The target was glucan endo-1,3-beta-D-glucosidase from Quercus, with this sequence: MKNIQTAVYNASLGKKIKVSTPINQAAFAEFYPPSKGSFTSEYQLCLDPIIGFLVTYKYPLLVNMYPYLSYIGDTKDIRLEYALFTSPSIIVQDGELGYQNIFYAILDAFYSALEKANGGSLKIVVSETGWPSEGGRATIFEYASLYNKNLIKHVQKGTPKKPNGPIET

The starting minibinder was: QRRPSPLFFTLTFYATFEDDGGDARLIMTAQIYRNPDDPDKVDVNVKVTFRSSDGPFEVRRETFTMPRDDLSDLFDRLLDILLRFQ

The predicted pose of the binder on its target:
């Protein structure tokens, strides 16, 4: 209700409350290329007041993202090297921005969607990511180890759209 | 028996309070599902875990159904639930 919102806004409660939302790729209406990133209108109904809260209190948006699931869901168009950070060249060109791994592409798609939802000032923290070491297609220990090793290196940098790193995880 | 519809999304709130015994912590998780009987509604499962600095964990649960088009009000409703623990 309006009075409760006012109490949270005026009290230091906003400094004591952190919001985590496990946003994943299912939230996208568009994500390819990354500059076309946008949320579904249904998802934005929930997210718009949350974005307003995060912007007001300068909190980051937390996201869960899994290049493994992107790879498995589209093995025809998504190469393993794109998902494991091992591509020697740009795989996706988005205007002047080039993407050699899908982790940066997904992150920049989230940033593009945030801009369209009045959240362009928000910082993103990647709260969940990983590669399974067993139990499915392309789920061997070597791939999981390679993903994690390369992730650690790549989060020390920025993305093509947000080049000033590091990426917080 | 009918299985729940797919999880739509999850919201998690963390809060830390100063009380007389030190820091108390509260975690609220809201899981939102599409309603299997009415596509214009969602089901919301709320779990609140509260721990005072010296006390045991307290867990409270609340469930409700709301119109999907009213999801813009969900954040305020969840904040109201959270404020009842202060």
């Amino acid at each position: 209700m309006k009075n409760i919102q006012t109490a949270v806004y005026n009290a230091s409660l906003g400094k004591k409350i952190k919001v985590s939302t496990p946003i994943n790729q299912a939230a996208f209406a568009e994500f390819y290329p990354p500059s076309k990133g946008s949320f579904t209108s249904e998802y934005q109904l929930c997210l718009d007041p949350i974005i307003g809260f995060l912007v007001t209190y300068k909190y980051p948006l937390l996201v869960n993202m899994y290049p493994y699931l992107s790879y498995i869901g589209d093995t025809k168009d998504i190469r393993l090297e794109y998902a494991l950070f091992t591509s020697p060249s740009i795989i996706v060109q988005d205007g002047e921005l080039g993407y050699q791994n899908i982790f940066y592409a997904i992150l920049d798609a989230f940033y593009s969607a945030l801009e369209k939802a009045n959240g362009g000032s928000l910082k993103i923290v990647v709260s969940e990511t990983g590669w399974p070491s067993e139990g499915g297609r392309a789920t061997i220990f070597e791939y999981a180890s390679l993903y994690n090793k390369n992730l650690i290196k790549h989060v020390q940098k920025g993305t093509p759209k947000k080049p000033n790193g590091p990426i917080e995880t | 028996q009918r299985r729940p519809s797919p999880l739509f999304f999850t919201l998690t709130f963390y809060a830390t309070f100063e009380d007389d015994g030190g820091d108390a912590r509260l975690i609220m998780t809201a899981q939102i599902y599409r309603n299997p009987d009415d596509p214009d509604k969602v089901d919301v499962n709320v779990k609140v875990t509260f721990r005072s600095s010296d006390g045991p964990f307290e867990v409270r649960r609340e469930t409700f159904t709301m119109p999907r088009d009213d999801l813009s009000d969900l954040f305020d409703r969840l904040l109201d639930i959270l404020l009842r623990f202060q």

Every structure and every verdict on binding here came from computation, not from measurement.

The first trial was T12Y+F75L. On the binder's first strand, Thr12 shared a backbone hydrogen bond with target Ser20, while Phe75, on its helix, lay against target Val19, Pro49, Ile50 and Phe53. The variant ranked about the same, so the starting design remained the current lead. The binder shifted, with Tyr12 resting on Ser20 and Leu75 keeping only Ile50 and Phe53. New contacts, such as binder Phe9 with target Ile50, may have offset the losses.

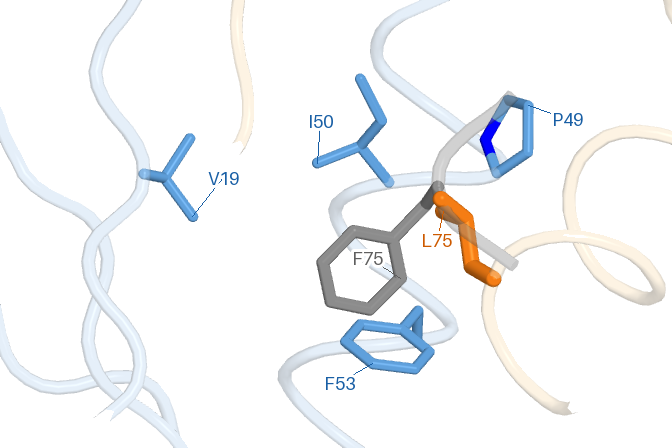
F75L is shown beside target Val19, Pro49, Ile50 and Phe53, with the old side chain in gray, the new one in orange and the target's residues in blue. These views use one predicted model apiece and draw its polar contacts as dashes; the text counts only contacts that most of the models share.

Next came R68G+Q86F, both in binder loops. Arg68 formed a salt bridge with target Glu42, and Gln86 had no regular partner. The predicted effect was strongly negative. The variant could not be placed reliably on the target. Glycine removes the positive charge and loosens the backbone, a plausible cause, though Phe86 may have contributed.

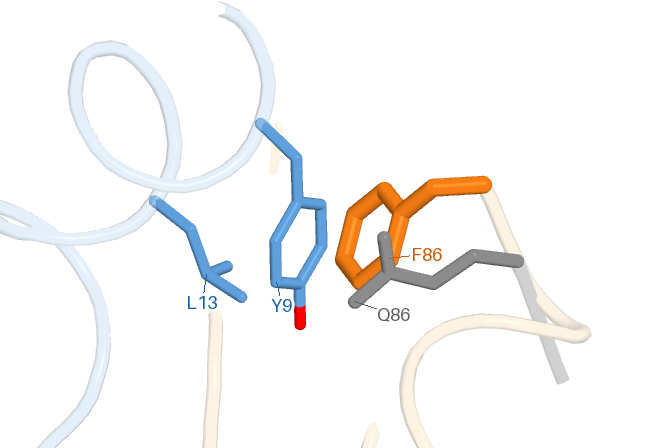
Q86F is shown with target Tyr9 and Leu13.

The third trial, L11N+T12Y, changed neighbours on the first strand. Leu11 touched target Thr21 and Ile50, and Thr12 paired with the backbone of target Ser20. This design ranked worse, and its position on the target was uncertain. Since Tyr12 had been tolerated earlier, the likelier problem was a polar asparagine where leucine had met the nonpolar Ile50.

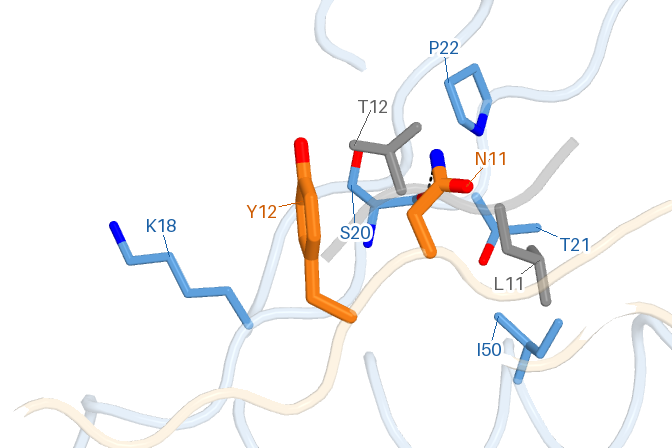
L11N+T12Y appears with target Lys18, Ser20, Thr21, Pro22 and Ile50.

In F13V+D69L, the outgoing Phe13 sat against target Val19, while Asp69 only grazed target Leu45. The result was a much poorer predicted binder, with no dependable model of the complex. Valine may have been too short to cover the surface the ring had covered, but the loop replacement could not be excluded.

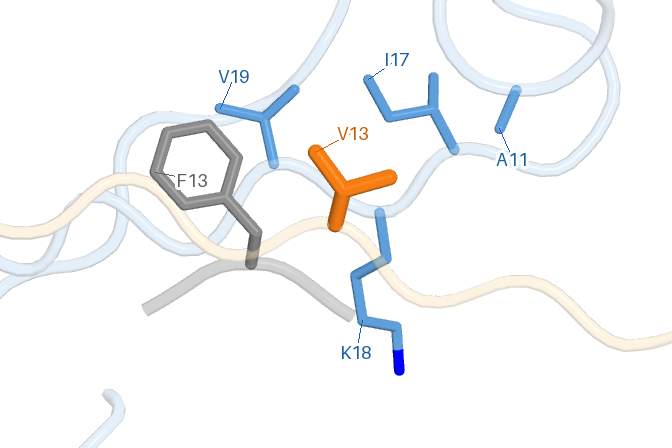
F13V is drawn with target Ala11, Ile17, Lys18 and Val19.

F8Y+L83M replaced Phe8, which leaned on target Glu42, and Leu83, which met target Val8 and Leu13 from the helix. Predicted affinity was essentially unchanged, and the pair was not kept. Tyr8 added a hydrogen bond to Glu42 and a backbone hydrogen bond with target Tyr43, while Met83 kept only Leu13. Gains and losses may have cancelled, and hydrogen bonds often add little when water can supply them just as well.

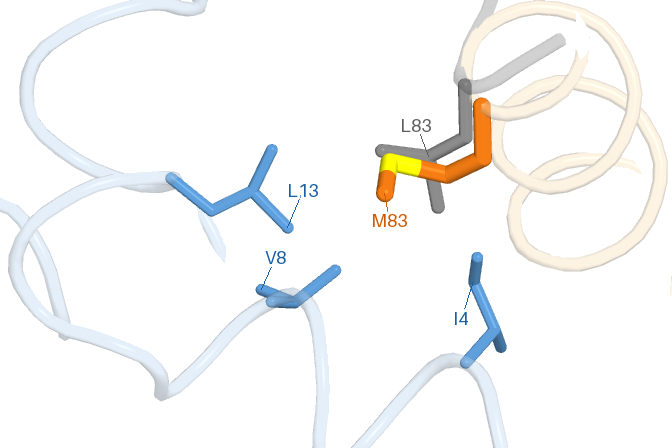
L83M is shown with target Ile4, Val8 and Leu13.

The sixth trial was F9M+L79D. Phe9, on the strand, contacted target Tyr43 and Cys46, whereas Leu79, on the helix, had no persistent target contact. The variant ranked far worse and gave no trustworthy binding arrangement. A charge among the helix's nonpolar residues could have disturbed the fold or the interface, and losing the aromatic ring beside Tyr43 could also have mattered.

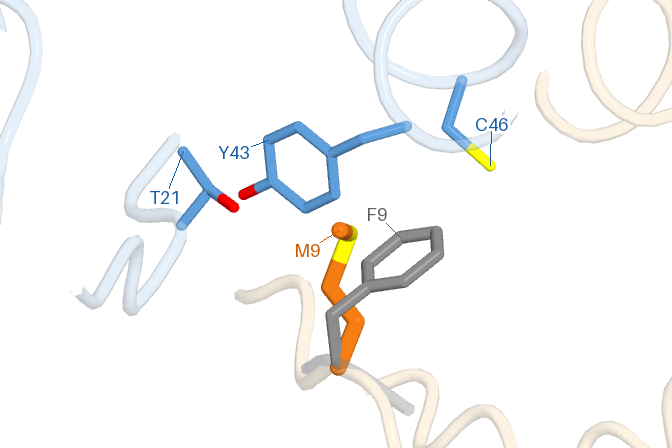
F9M is overlaid on the earlier design's pose, with target Thr21, Tyr43 and Cys46.

F8L+D80H again replaced the ring beside target Glu42, along with a helix aspartate that had no stable partner on the target. This design was predicted to bind more tightly and became the current lead, carrying both replacements forward. Leu8 hardly reached Glu42 and His80 made no lasting contact, but the binder moved. Its Phe9 gained Glu42, its Leu11 left target Thr21 and Ile50 for Tyr43, and its Thr12 made a backbone hydrogen bond with Thr21. The benefit may have come from this repositioning, as neither new side chain's contacts explained it.

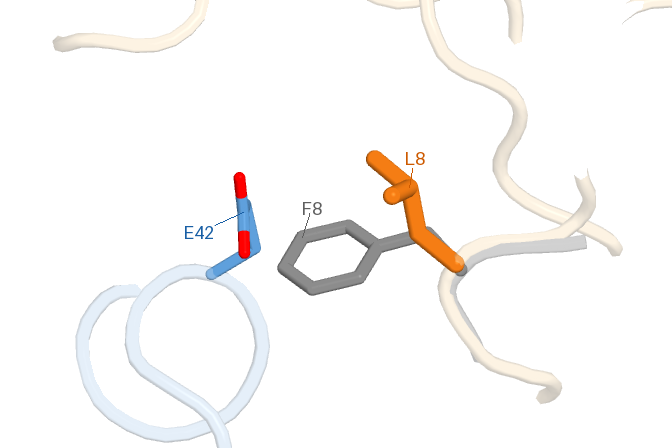
F8L is shown near target Glu42, with the old binder superimposed on the new pose.

From that design came F9M+S72F. Phe9 now touched target Glu42, Tyr43 and Cys46, and Ser72, on the helix, touched target Pro49. The pair was expected to reduce affinity. Met9 retained the same partners, but Phe72 only brushed target Leu45 and Pro49, and binder Leu11 lost Tyr43. Flexible methionine may have fitted less snugly than a ring, or the added bulk at position 72 may have sat awkwardly.

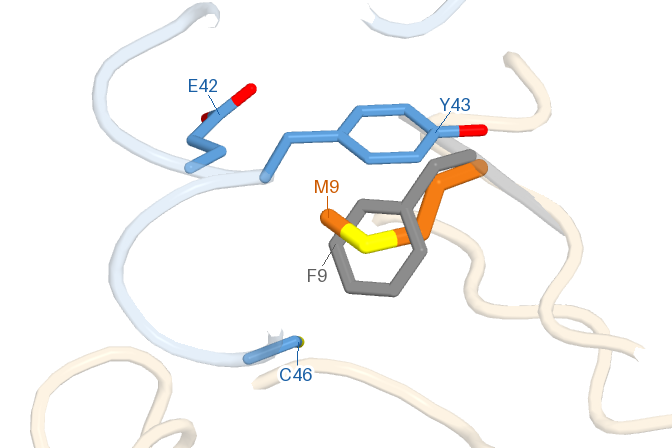
F9M appears with target Glu42, Tyr43 and Cys46.

The ninth trial, F75L+D76E, altered adjacent helix positions. Phe75 lay among target Thr21, Cys46, Leu47 and Ile50, while Asp76 skimmed target Lys2 and Ile4. The variant was predicted to bind much more weakly. Leu75 held Cys46 and Ile50 and reached Ile4, but gave up Thr21 and Leu47, and Glu76 scarcely met Lys2. Leucine perhaps filled this site less well, although its tolerance in the first trial suggested that any cost depended on the pose or the accompanying replacement.

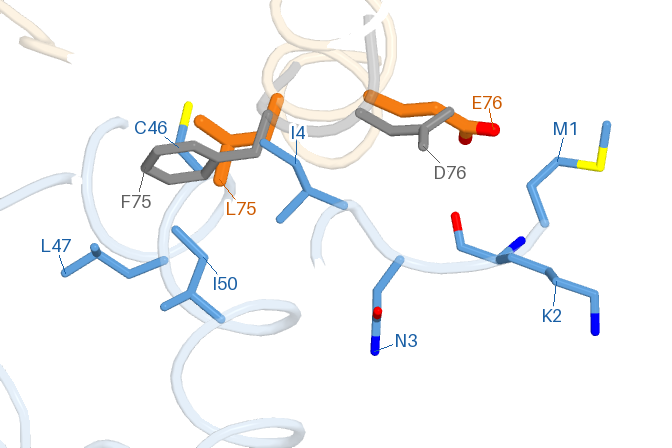
F75L+D76E is drawn with target residues including Lys2, Ile4, Cys46, Leu47 and Ile50.

F13D+L71F followed. In the current lead, Phe13 rested on target Thr21, and Leu71, on the helix, met target Glu42 and Leu45. The design ranked far worse. With no reliable placement, its contacts were unknown. Burying an aspartate would probably have been costly, and aspartate also suits strands poorly, but crowding by Phe71 was another possibility.

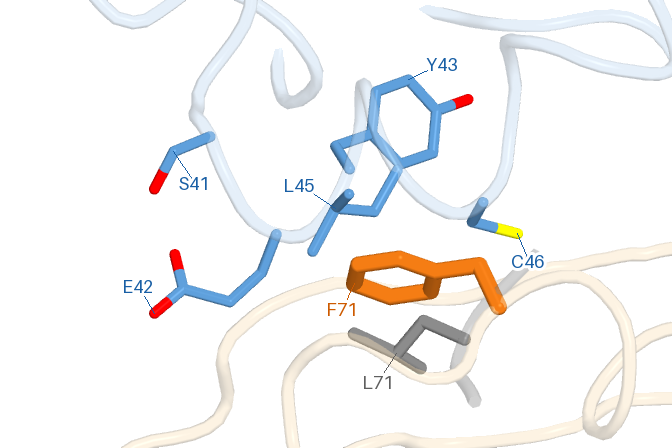
L71F is overlaid on the earlier design's pose, near target Glu42, Tyr43, Leu45 and Cys46.

Y14W+L79Y enlarged two binder side chains. Tyr14 paired with the backbone of target Ser20 and lay on Pro22, while Leu79 still lacked a consistent partner. The predicted effect was negative. Trp14 preserved those contacts and Tyr79 reached target Val8, though binder Phe75 lost target Leu47. The larger residues may have nudged the helix, but the contacts offered no clear explanation.

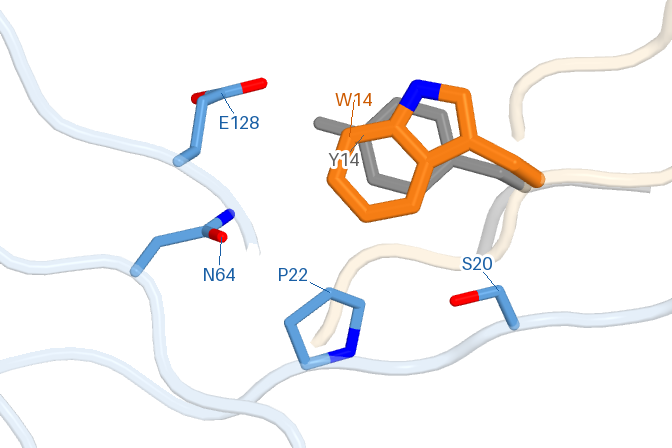
Y14W is shown with target Ser20, Pro22, Asn64 and Glu128.

The twelfth trial was L11S+D76H. Leu11 nestled against target Tyr43 and Cys46, and Asp76 was in faint contact with target Lys2 and Ile4. This was a poorer predicted binder. Ser11 barely reached the leucine's partners, His76 found no steady contact, and binder Phe75 lost target Cys46 and Leu47. Together with the earlier asparagine, this suggested that position 11 needed a nonpolar side chain, although neither replacement was tested alone.

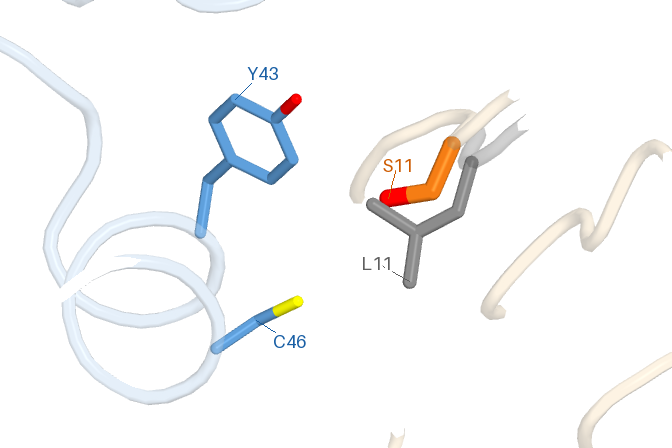
L11S appears beside target Tyr43 and Cys46.

Y14F+A15Q acted further along the strand. Tyr14 had its backbone bond to target Ser20 and its contact with Pro22, and Ala15 lightly touched target Lys18 and Val19. The pair was expected to enhance affinity greatly, and the variant became the current lead, with Leu8 and His80 retained. The binder shifted again. Phe14 lay against Lys18 and paired with its backbone, restoring the starting strand alignment, while Gln15 just grazed target Ser12, Lys16 and Ile17. Binder Thr10 gained a backbone hydrogen bond with target Thr21 and a contact with Pro22, and binder Leu11 returned to target Ile50. A better seating of the whole strand was the likely reason, with neither replacement separately creditable.

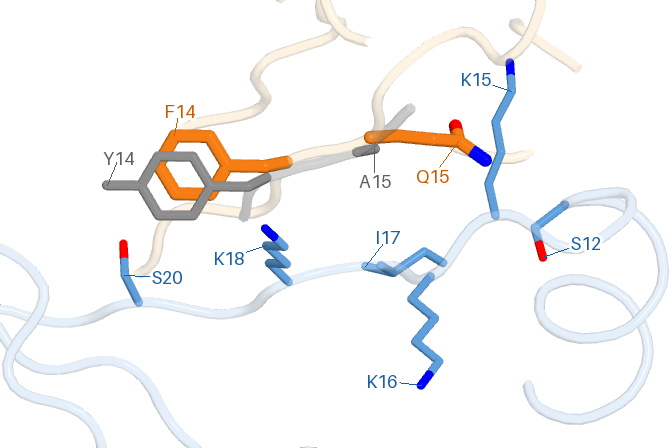
Y14F+A15Q is shown with target Ser12, Lys16, Ile17, Lys18 and Ser20, the old binder being superimposed on the new pose.

Then came L79H+Q86K. In the new arrangement, Leu79 contacted target Gln5 and Val8, and Gln86 contacted target Ala11. The variant ranked far worse, and no convincing complex emerged. Histidine may have been too polar to replace leucine against Val8, in keeping with the earlier aspartate and tyrosine results, but the new charge at position 86 could have shared the blame.

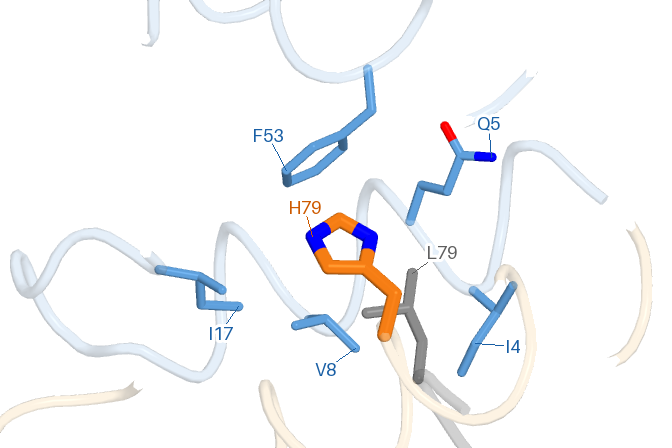
L79H is overlaid on the earlier design's pose, with target Ile4, Gln5, Val8, Ile17 and Phe53.

The fifteenth trial was F14Q+D76Y. Phe14 both touched and paired with target Lys18, while Asp76 rested on target Ile4 and hydrogen-bonded to Gln5. The predicted effect was about neutral, so the current lead stayed. Gln14 lost the packing but kept the backbone bond, which needs no particular side chain. Tyr76 lay against target Gln5 and Pro49. Either both positions were fairly tolerant, or the replacements offset each other.

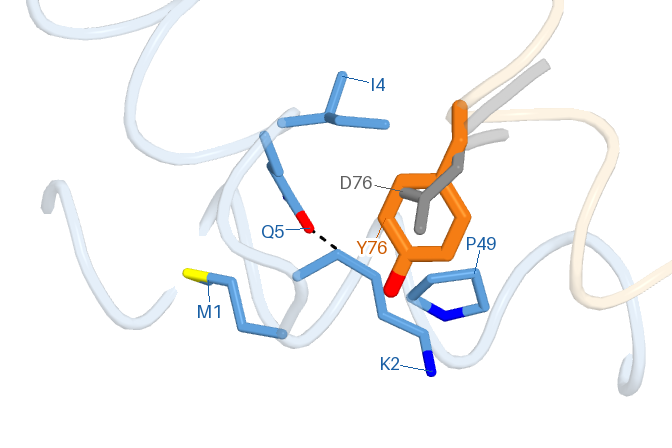
D76Y is drawn with target Met1, Lys2, Ile4, Gln5 and Pro49.

S72F+F75L in effect moved a ring by one turn of the helix. Ser72 touched target Leu45, and Phe75 spanned target Gln5, Pro49, Ile50 and Phe53. The design was predicted to bind more weakly. Phe72 reached target Gly52, Phe53 and Thr56, and Leu75 kept Ile50 and Phe53, but the binder moved, and its Thr10 lost target Thr21 and Pro22. The new helix contacts apparently did not repay the disturbance to the strand.

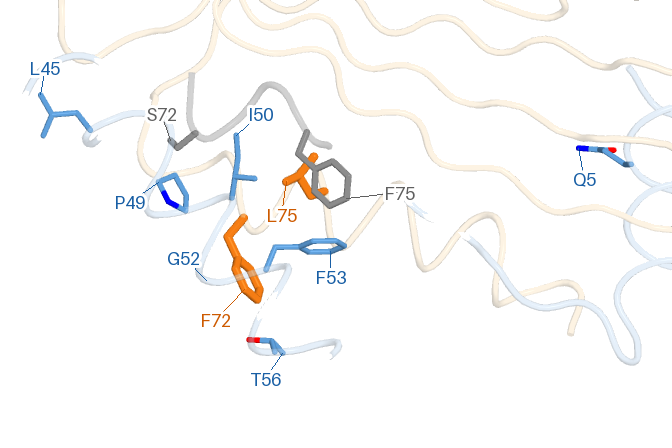
S72F+F75L appears with target Gln5, Leu45, Pro49, Ile50, Gly52, Phe53 and Thr56.

In Q15F+L83F, the outgoing Gln15 had only glancing contact with target Ser12, Lys16 and Ile17, and Leu83 sat on target Val8. A large reduction in affinity was expected. Phe15 barely met Ile17 and Phe83 still touched Val8, but binder Thr10 lost target Thr21 and Pro22, and binder Phe14 no longer lay against target Lys18. One or both rings may have been too bulky for the strand to sit closely.

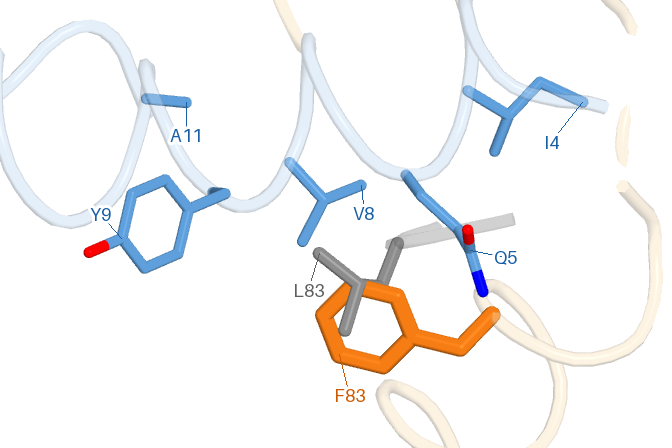
L83F is shown with target Ile4, Gln5, Val8, Tyr9 and Ala11.

R68N+Q86M replaced the arginine that bridged to target Glu42 and the glutamine beside target Ala11. It gave a much poorer predicted binder, whose placement was unreliable. Like glycine before it, asparagine could not supply the salt bridge, which suggested a common cause. However, both trials also replaced Gln86, so the two positions could not be disentangled.

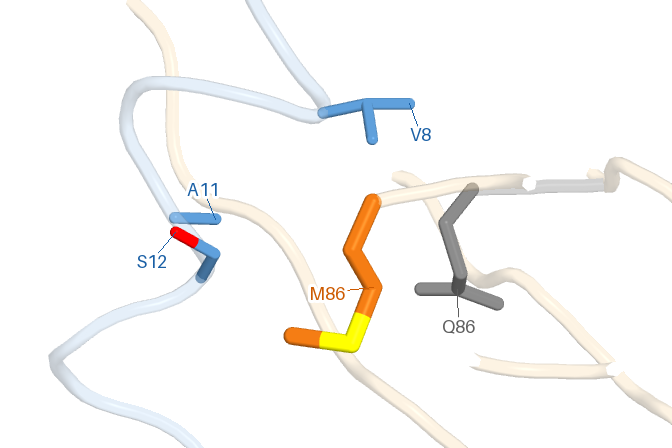
Q86M is drawn with target Val8, Ala11 and Ser12.

The best design overall came from the thirteenth trial and carried F8L+Y14F+A15Q+D80H. It ranked far better than the start, and its interface was confidently predicted. Its sequence was: QRRPSPLLFTLTFFQTFEDDGGDARLIMTAQIYRNPDDPDKVDVNVKVTFRSSDGPFEVRRETFTMPRDDLSDLFDRLLHILLRFQ

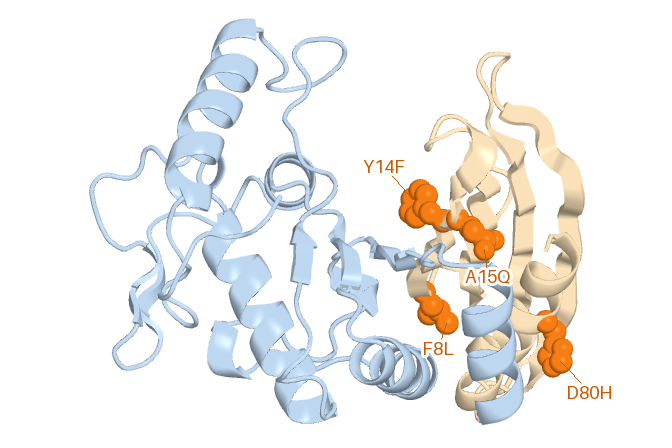
The whole final complex is shown with the target in pale blue, the binder in pale orange and the side chains that differ from the start as orange spheres.

What the predictions favored was a binder strand running along target Lys18 to Thr21, held by backbone hydrogen bonds at binder positions 10, 12 and 14. They favored sizeable nonpolar side chains on the strand's alternate positions: Phe9 against target Tyr43 and Cys46, Leu11 against Ile50, and Phe13 against Val19. On the binder's helix, they favored an aromatic Phe75 over target Pro49, Ile50 and Phe53, with leucines at 71, 79, 82 and 83 covering target Leu45, Val8 and Ile17. Binder Arg34 and Arg68 supplied positive charge for target Glu42.

Because replacements came in pairs, each single-position preference remained an inference. Binder positions 8 and 14 appeared to allow some variety. The predictions disfavored small or polar residues at 11 and 13, charged or polar ones at 79, methionine at 9, phenylalanine at 72 or at 15 and 83 together, and designs lacking Arg68 or Gln86. Both predicted gains came with a shift of the whole binder, so how the strand and helix sat together seemed to matter more than any one new contact.